# Substitutions in a nanobody against Pcc1

The target was the archaeal transcription factor Pcc1.

Target sequence: MGLSSEKEKLGIEFTFKLSLPSKRHAEIVYKAIKPETLTPPSYRSRASISMENTTITLKITATDFTSLRAAVNSFLKLLKVSKELIDNLKR

Starting nanobody, numbered sequentially rather than by an antibody scheme: QVQLVESGGGLVQAGGSLRLSCAASGSIGDGDFIGWYRQAPGKERELVAAISSDDITGYADSVKGRFTISRDNAKNTVYLQMNSLKPEDTAVYYCNFNKYVRRGGRDYYYDYWGKGTPVTVSS

In silico complex, binder last:
């Protein structure tokens, strides 16, 4: 119990938030991205995604800024693809 | 070729506010993002805030709740509103345009940097 509080300060953390028009849209984005957060691309970065109502929160942690930037670029690409999928649903 | 001009830096007392501006020579397109980085003397440059073409925003923990990134598409300008400033926010602030290009089925990312705008927060 006491070990986790000091180790929480070892990583670099960056948080993204995305508000969607509806719960259905948020669920689509969440389901598209969640699997990618479960298989970390490297041991130098981690990501977690959560959903609350219509808001998606993506938290990225990394050991250094280079790894953070690479993870940010990767997940912004996934978010863009998910948004395009949502935009096409009106068809 | 994206050119970036930062402005709005200066000297401010702790607890004060500043708004930084980054005027870009081109529009922020799909897949692009603009970030604000800062570098204090003797330290590495760190990403503090980013905004995408879809207005997805992100912040470093050290500035979350105090800094707000926004953009004005008509002016091709990105802003960083910095509130509740602390002496540890003292740094040169750089605008970065991360341009995304998809060519030949591959994704390419290019970085363009401004010259920086200094911010000093006195105690």
């Amino acid at each position: 119990m006491g070990l986790s509080s000091e180790k929480e300060k070892l990583g670099i953390e960056f948080t993204f938030k995305l508000s969607l028009p509806s719960k259905r849209h948020a669920e689509i984005v969440y389901k598209a991205i969640k699997p990618e957060t479960l298989t970390p691309p490297s041991y130098r970065s981690r990501a977690s995604i959560s959903m609350e109502n219509t808001t998606i929160t993506l938290k990225i942690t990394a050991t250094d800024f280079t790894s953070l930037r690479a993870a940010v670029n990767s997940f912004l690409k996934l978010l863009k693809v998910s948004k395009e999928l949502i935009d096409n649903l009106k068809r | 070729q994206v050119q970036l001009v930062e402005s709005g830096g200066g000297l401010v007392q702790a607890g004060g506010s500043l708004r930084l501006s980054c005027a870009a020579s081109g529009s922020i397109g799909d897949g692009d993002f603009i970030g604000w980085y800062r570098q204090a003397p003797g330290k590495e440059r760190e990403l503090v805030a980013a905004i995408s073409s879809d207005d997805i925003t992100g912040y470093a923990d050290s500035v979350k709740g105090r800094f707000t990134i926004s953009r004005d598409n008509a002016k091709n300008t990105v802003y960083l509103q910095m509130n509740s400033l602390k002496p540890e926010d003292t740094a040169v602030y750089y605008c970065n345009f991360n341009k995304y290009v998809r060519r030949g089925g591959r994704d390419y990312y290019y970085d363009y940097w401004g010259k920086g705008t200094p911010v000093t927060v006195s105690s």

Nothing was measured in a lab: every structure and every outcome came from computational prediction.

## The CDR2 strand

Round 1 changed binder Tyr59 to His, at a position whose backbone hydrogen-bonded to that of target Thr15. The variant was expected to bind about as tightly as the starting design, which remained the running best. His59 kept the bond, probably because main-chain pairing asks little of this side chain.

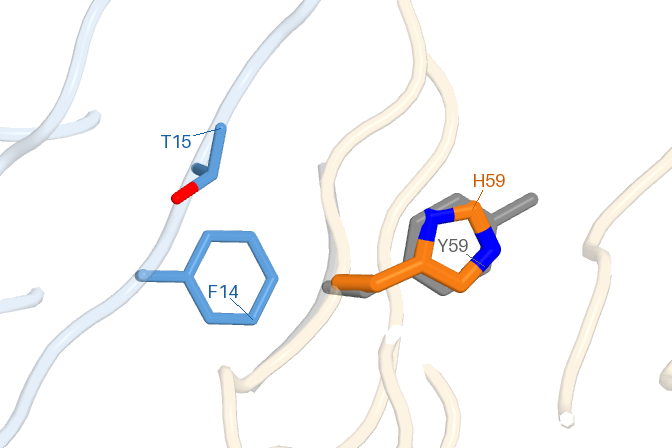
Tyr59 to His, with the old side chain in gray, the new one in orange, and target Phe14 and Thr15 in blue. Only one of the repeated predictions is pictured each time, with dashes for its possible hydrogen bonds; a bond that most other predictions lack is treated as absent in the text.

Round 2 changed the neighboring Gly58 to Leu. The glycine had grazed target Phe14, Thr15 and Phe16. Once this substitution was made, the binder was predicted to grip far more loosely than the running best. No reliable pose emerged, but the close approach to the target strand may have left no room for a leucine.

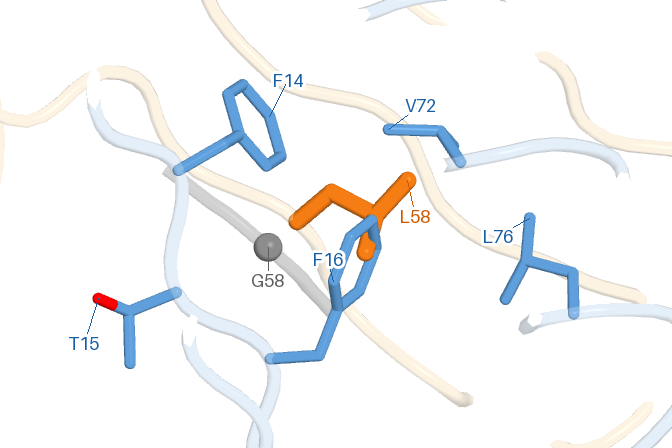
Gly58 to Leu, laid onto the earlier design's pose, with target Phe14, Thr15, Phe16, Val72 and Leu76.

## The loops facing the basic helix

Round 3 changed CDR3 Asp111, which formed a salt bridge with target Arg69, to Asn. In this variant, modelled binding was weaker than in the running best. Its pose was uncertain, but since Asn has nearly the shape of Asp, the lost charge was the likely cause.

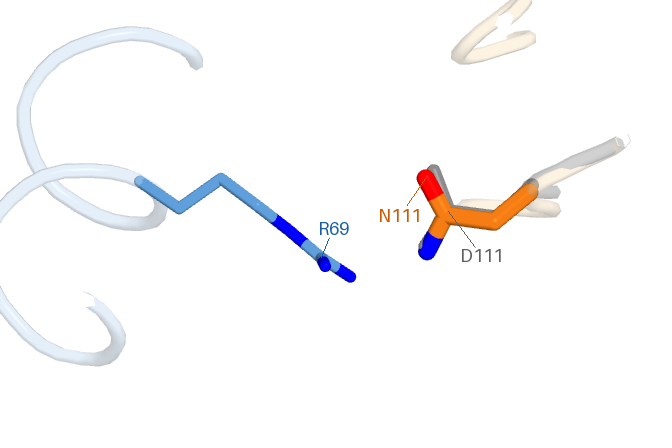
Asp111 to Asn, laid onto the earlier design's pose, with target Arg69.

Round 4 combined Tyr100 to Asp with Val101 to Ile, at CDR3 positions that had no consistent contact with the target. The binder carrying both roughly matched the running best in predicted binding, and neither was kept. Asp100 formed a salt bridge with target Lys77, while Ile101 found no partner. Losses elsewhere, including the contact of binder Asp30 with target Lys80, may have offset the new bridge.

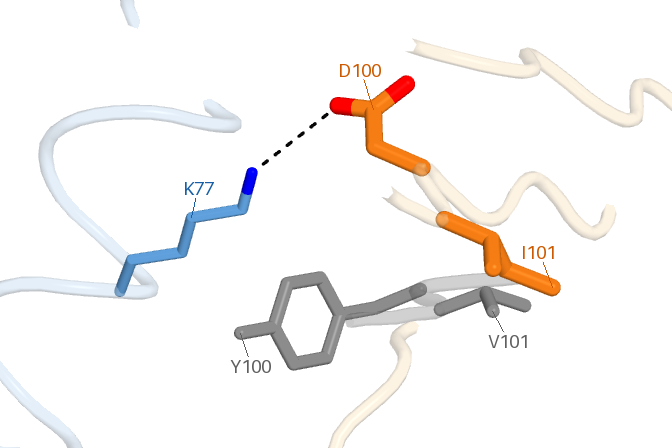
Tyr100 to Asp and Val101 to Ile near target Lys77, with the old binder laid onto the new pose.

Round 5 changed CDR3 Asp107 to Tyr. The aspartate had rested against target Lys77 and formed a salt bridge with it. The prediction was for a poorer binder than the running best. The complex could not be placed with confidence, though giving up an acid beside a lysine was a plausible cost.

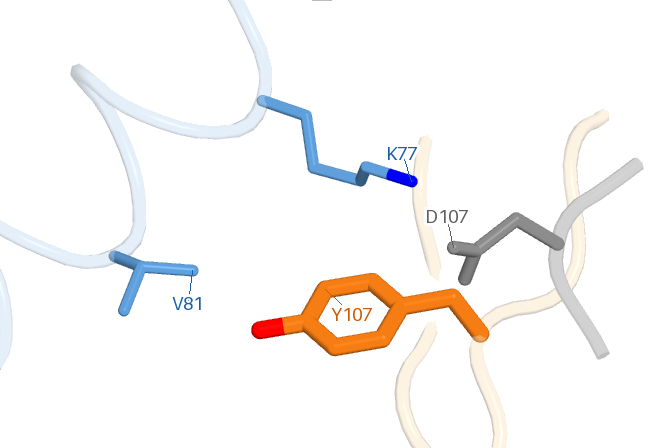
Asp107 to Tyr, with target Lys77 and Val81.

Round 6 changed CDR3 Tyr110, which had no stable partner on the target, to Glu. The variant was expected to bind about as tightly as the running best and was set aside. Glu110 did not engage the target either, and the other contacts were unchanged.

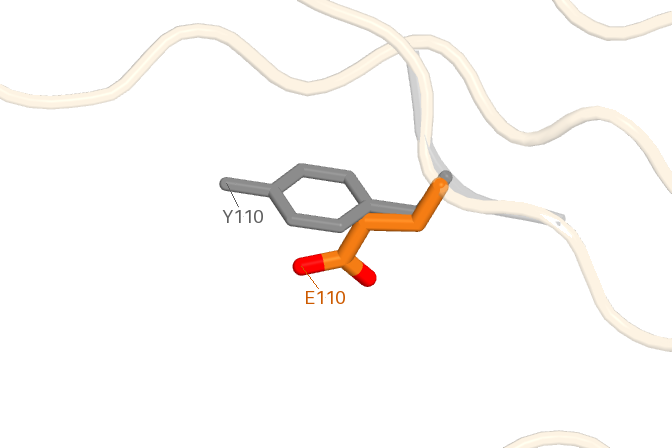
Tyr110 to Glu, with no target residue near enough to draw.

Round 7 paired Asp54 to Ile in CDR2 with Asp111 to Gln in CDR3. Asp54 had leaned on target Lys83, and Asp111 had bridged to target Arg69. With both made, the predicted grip was about as tight as that of the running best, which stayed in place. Ile54 lay against target Lys80 and Lys83, Gln111 still touched Arg69, and binder Asn98 gained a hydrogen bond to target Asn73. These contacts may have compensated for the lost bridge, but the two substitutions could not be judged separately.

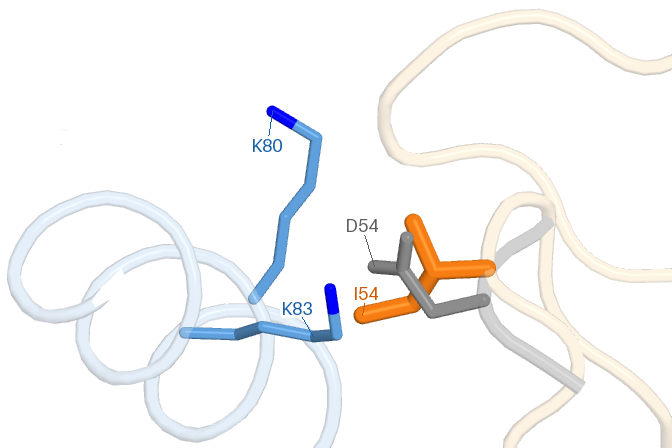
Asp54 to Ile, with target Lys80 and Lys83.

## The helix face around Asn73 and Leu76

Round 8 changed CDR1 Phe33, whose ring sat on target Val72 and Leu76, to Tyr. In this variant the computed binding was stronger, and it became the running best. Tyr33 kept both hydrophobic contacts and added a hydrogen bond to target Asn73, while binder Asp30 gained a salt bridge with target Lys80. Tyrosine appeared to suit a greasy patch with a polar residue at its edge.

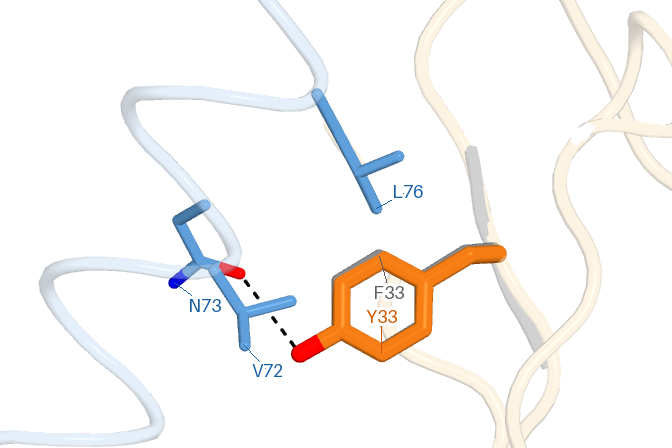
Phe33 to Tyr, with target Val72, Asn73 and Leu76.

Round 9 changed that Tyr33, with its contacts to target Val72, Asn73 and Leu76, to Asn. The resulting binder underperformed the running best in predicted binding. Asn33 still touched Leu76 and hydrogen-bonded to target Lys80, but it lost Val72 and Asn73, and the salt bridge from binder Asp30 disappeared. A different hydrogen bond apparently could not replace what the tyrosine had supplied.

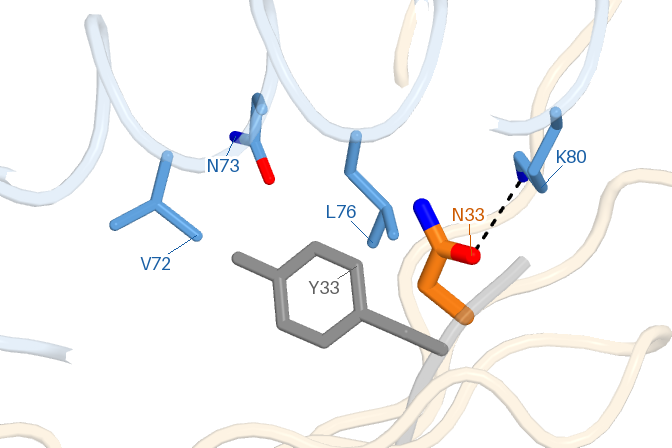
Tyr33 to Asn, with target Val72, Asn73, Leu76 and Lys80.

Round 10 changed CDR3 Asn98, which only brushed target Arg69 and Asn73, to Asp. This was predicted to be a poorer binder than the running best. Yet Asp98 made a salt bridge with Arg69 and a hydrogen bond to Asn73, so the contacts did not explain the result. One possibility was that stripping water from the new charge cost more than those bonds returned.

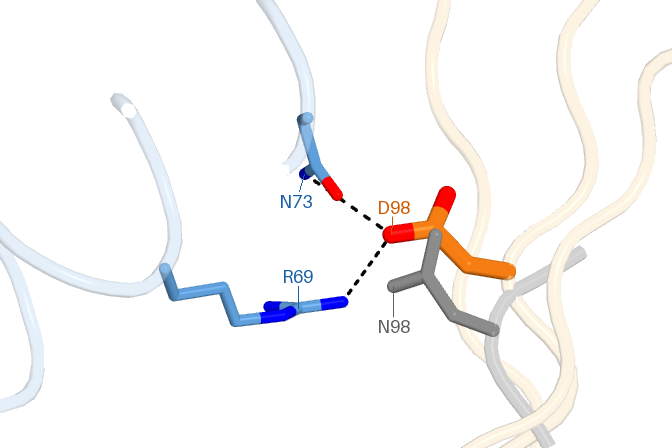
Asn98 to Asp, with target Arg69 and Asn73.

Round 11 combined Ile28 to Phe with Tyr33 to Phe in CDR1. Ile28 had no regular target contact, whereas Tyr33 engaged target Val72, Asn73 and Leu76. The variant was expected to bind more weakly than the running best. Phe28 stayed out of contact, and Phe33 lay against target Arg69, Val72 and Leu76 without the bond to Asn73. Round 8 pointed to the missing hydroxyl, although Phe28 may have contributed.

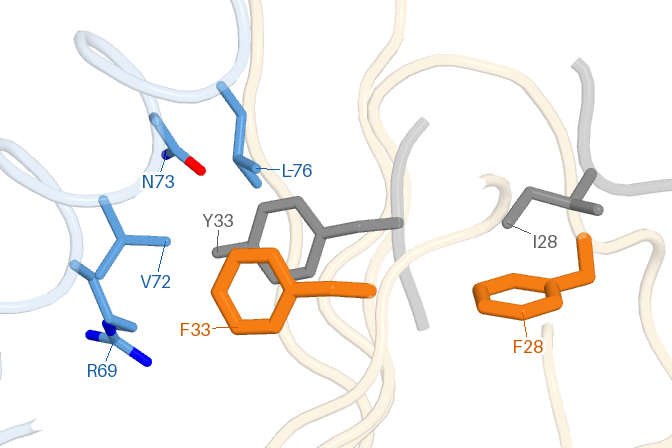
Tyr33 to Phe and Ile28 to Phe, with target Arg69, Val72, Asn73 and Leu76.

Round 12 changed binder Asp107, the salt-bridge partner of target Lys77, to His. Once this was done, the modelled grip was looser than that of the running best. His107 scarcely reached the lysine. Together with the tyrosine in round 5, this suggested that a largely neutral ring could not stand in for the acid.

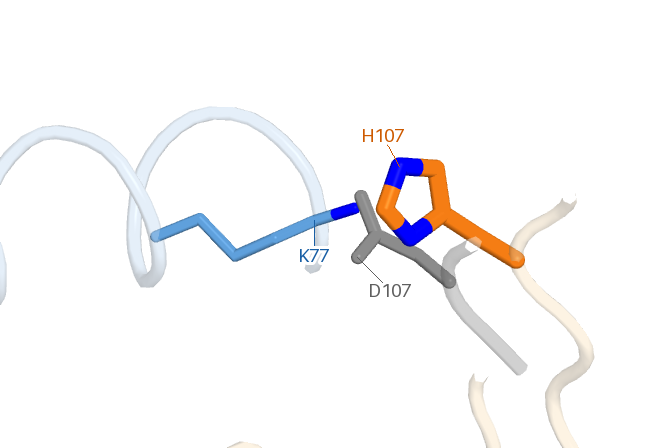
Asp107 to His, with target Lys77.

## Across the helix and the adjoining strand

Round 13 combined Tyr33 to Asn with Ala50 to Ser. Binder Tyr33 had contacted Val72, Asn73 and Leu76 on the target helix, and CDR2 Ala50 had touched Phe14 on the target strand. In this variant, predicted binding was far weaker than in the running best, and no dependable pose was found. The drop exceeded that for Asn33 alone, suggesting that a polar hydroxyl beside Phe14 did further harm, at least in this combination.

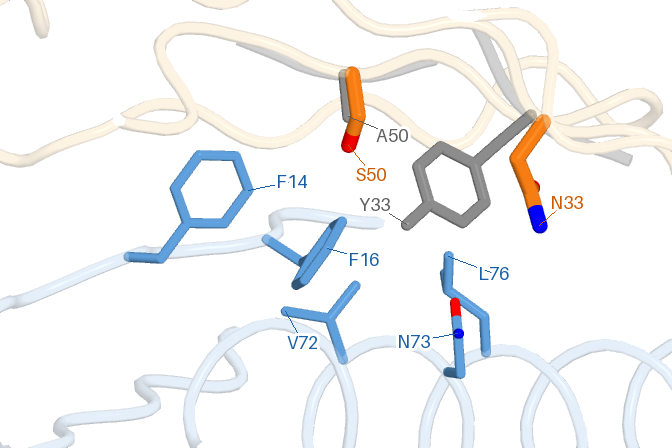
Tyr33 to Asn and Ala50 to Ser, with target Phe14, Phe16, Val72, Asn73 and Leu76.

Round 14 changed CDR3 Tyr109, which rested on target Asn73, to Gln. This binder roughly matched the running best in computed binding and was not carried forward. Gln109 stayed against Asn73 and also hydrogen-bonded to it, so the aromatic ring seemed dispensable here.

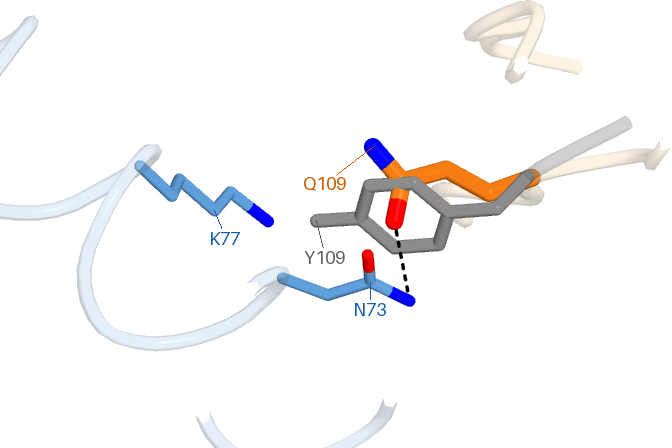
Tyr109 to Gln, with target Asn73 and Lys77.

Round 15 changed binder Tyr33 to Thr, replacing the side chain that spanned target Val72, Asn73 and Leu76. The prediction was for a poorer binder than the running best. Thr33 only skimmed Leu76. Threonine has a hydroxyl too, but it was probably too short to cover the patch or reach Asn73.

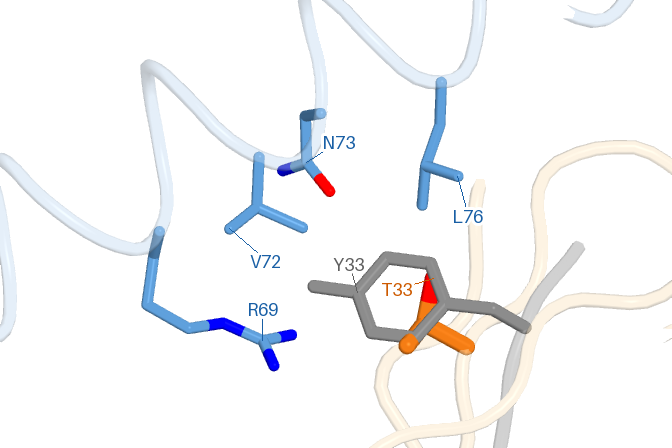
Tyr33 to Thr, with target Arg69, Val72, Asn73 and Leu76.

Round 16 changed binder Tyr59, the backbone partner of target Thr15, to Thr. The variant was expected to bind about as tightly as the running best and was not kept. As with histidine, the main-chain bond survived, again implying that the side chain mattered little.

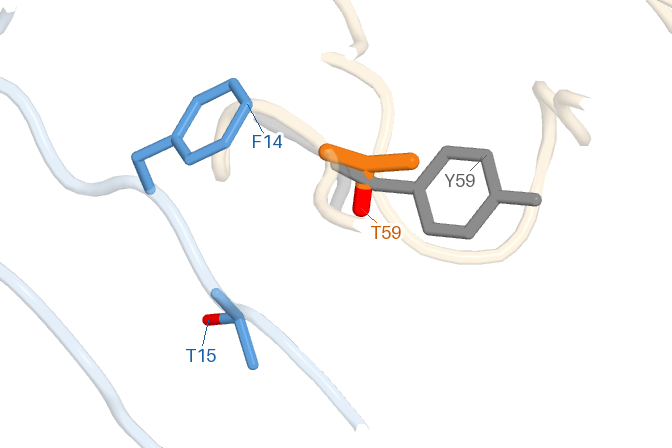
Tyr59 to Thr, with target Phe14 and Thr15.

## Leu76 and the interface rim

Round 17 combined Ile28 to Leu in CDR1 with Ser52 to Thr in CDR2. Ile28 had no lasting target contact, and Ser52 only just reached target Leu76. With both made, the binder was predicted to grip more tightly, and it became the running best. Thr52 settled against Leu76, while binder Ile56 lost its contact there and Leu28 remained unengaged. Threonine's extra methyl on the leucine was a reasonable explanation, but neither substitution was tested alone.

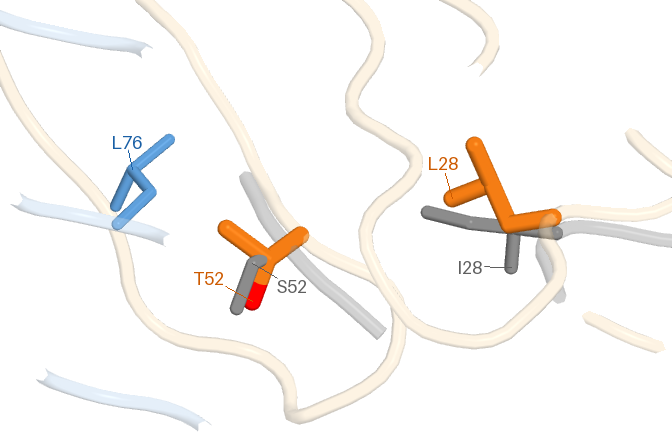
Ser52 to Thr and Ile28 to Leu, with target Leu76.

Round 18 tried Tyr110 to Glu on this new background, where the binder's tyrosine still lacked a stable target partner. In this variant the modelled binding was stronger than in the running best, and the substitution was kept. Glu110 itself made no consistent contact, but binder framework Glu44 now hydrogen-bonded to the backbone of target Phe65 and lay against target Asp64, despite their like charges. Binder Arg102 also no longer sat close to the positive target Lys77. The benefit was therefore probably indirect and, given round 6, dependent on the substitutions made in between.

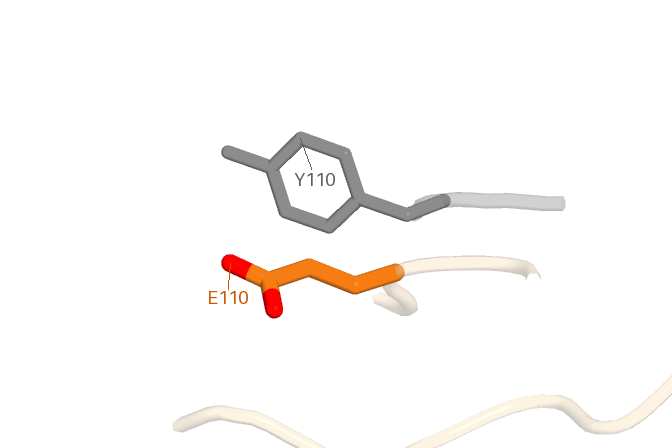
Tyr110 to Glu, with no target residue within drawing range.

## The whole interface

The design from round 18 was the overall best, carrying Ile28 to Leu, Phe33 to Tyr, Ser52 to Thr and Tyr110 to Glu. It was predicted to bind far better than the starting nanobody, with a confidently modelled interface.

Final sequence: QVQLVESGGGLVQAGGSLRLSCAASGSLGDGDYIGWYRQAPGKERELVAAITSDDITGYADSVKGRFTISRDNAKNTVYLQMNSLKPEDTAVYYCNFNKYVRRGGRDYYEDYWGKGTPVTVSS

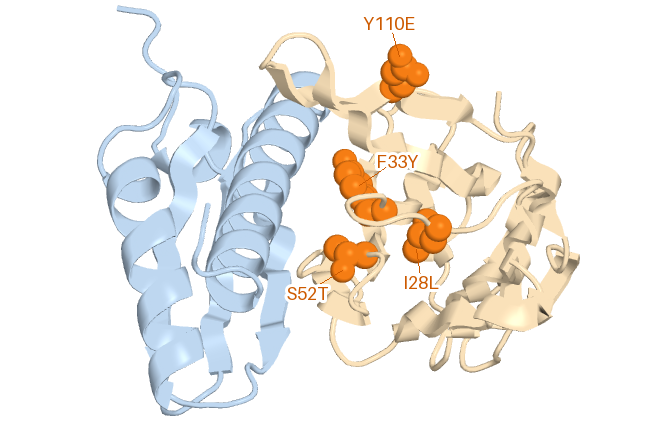
The final complex, with the target in pale blue, the binder in pale orange, and side chains that differ from the start as orange spheres.

Along the target strand, the predictions favored backbone pairing of binder Thr57, Tyr59 and Asp61 with target Lys17, Thr15 and Glu13. Binder position 59 tolerated other side chains, but the preference was for glycine at 58 and, apparently, a small nonpolar alanine at 50 against target Phe14.

On the helix, they favored tyrosine at binder position 33, with its ring on target Val72 and Leu76 and its hydroxyl at Asn73. Thr52 beside the same leucine was favored in company with Leu28. Acids were preferred at binder positions 107 and 111, facing target Lys77 and Arg69, and Glu110 helped only on the later background. Binder framework residues Tyr37, Glu44, Arg45 and Trp113 surrounded target Phe65 in the final model, though none was varied.

The predictions argued against bulk at binder position 58, short polar residues at 33, rings at 107 and an added acid at 98, where even a new salt bridge came with weaker computed binding.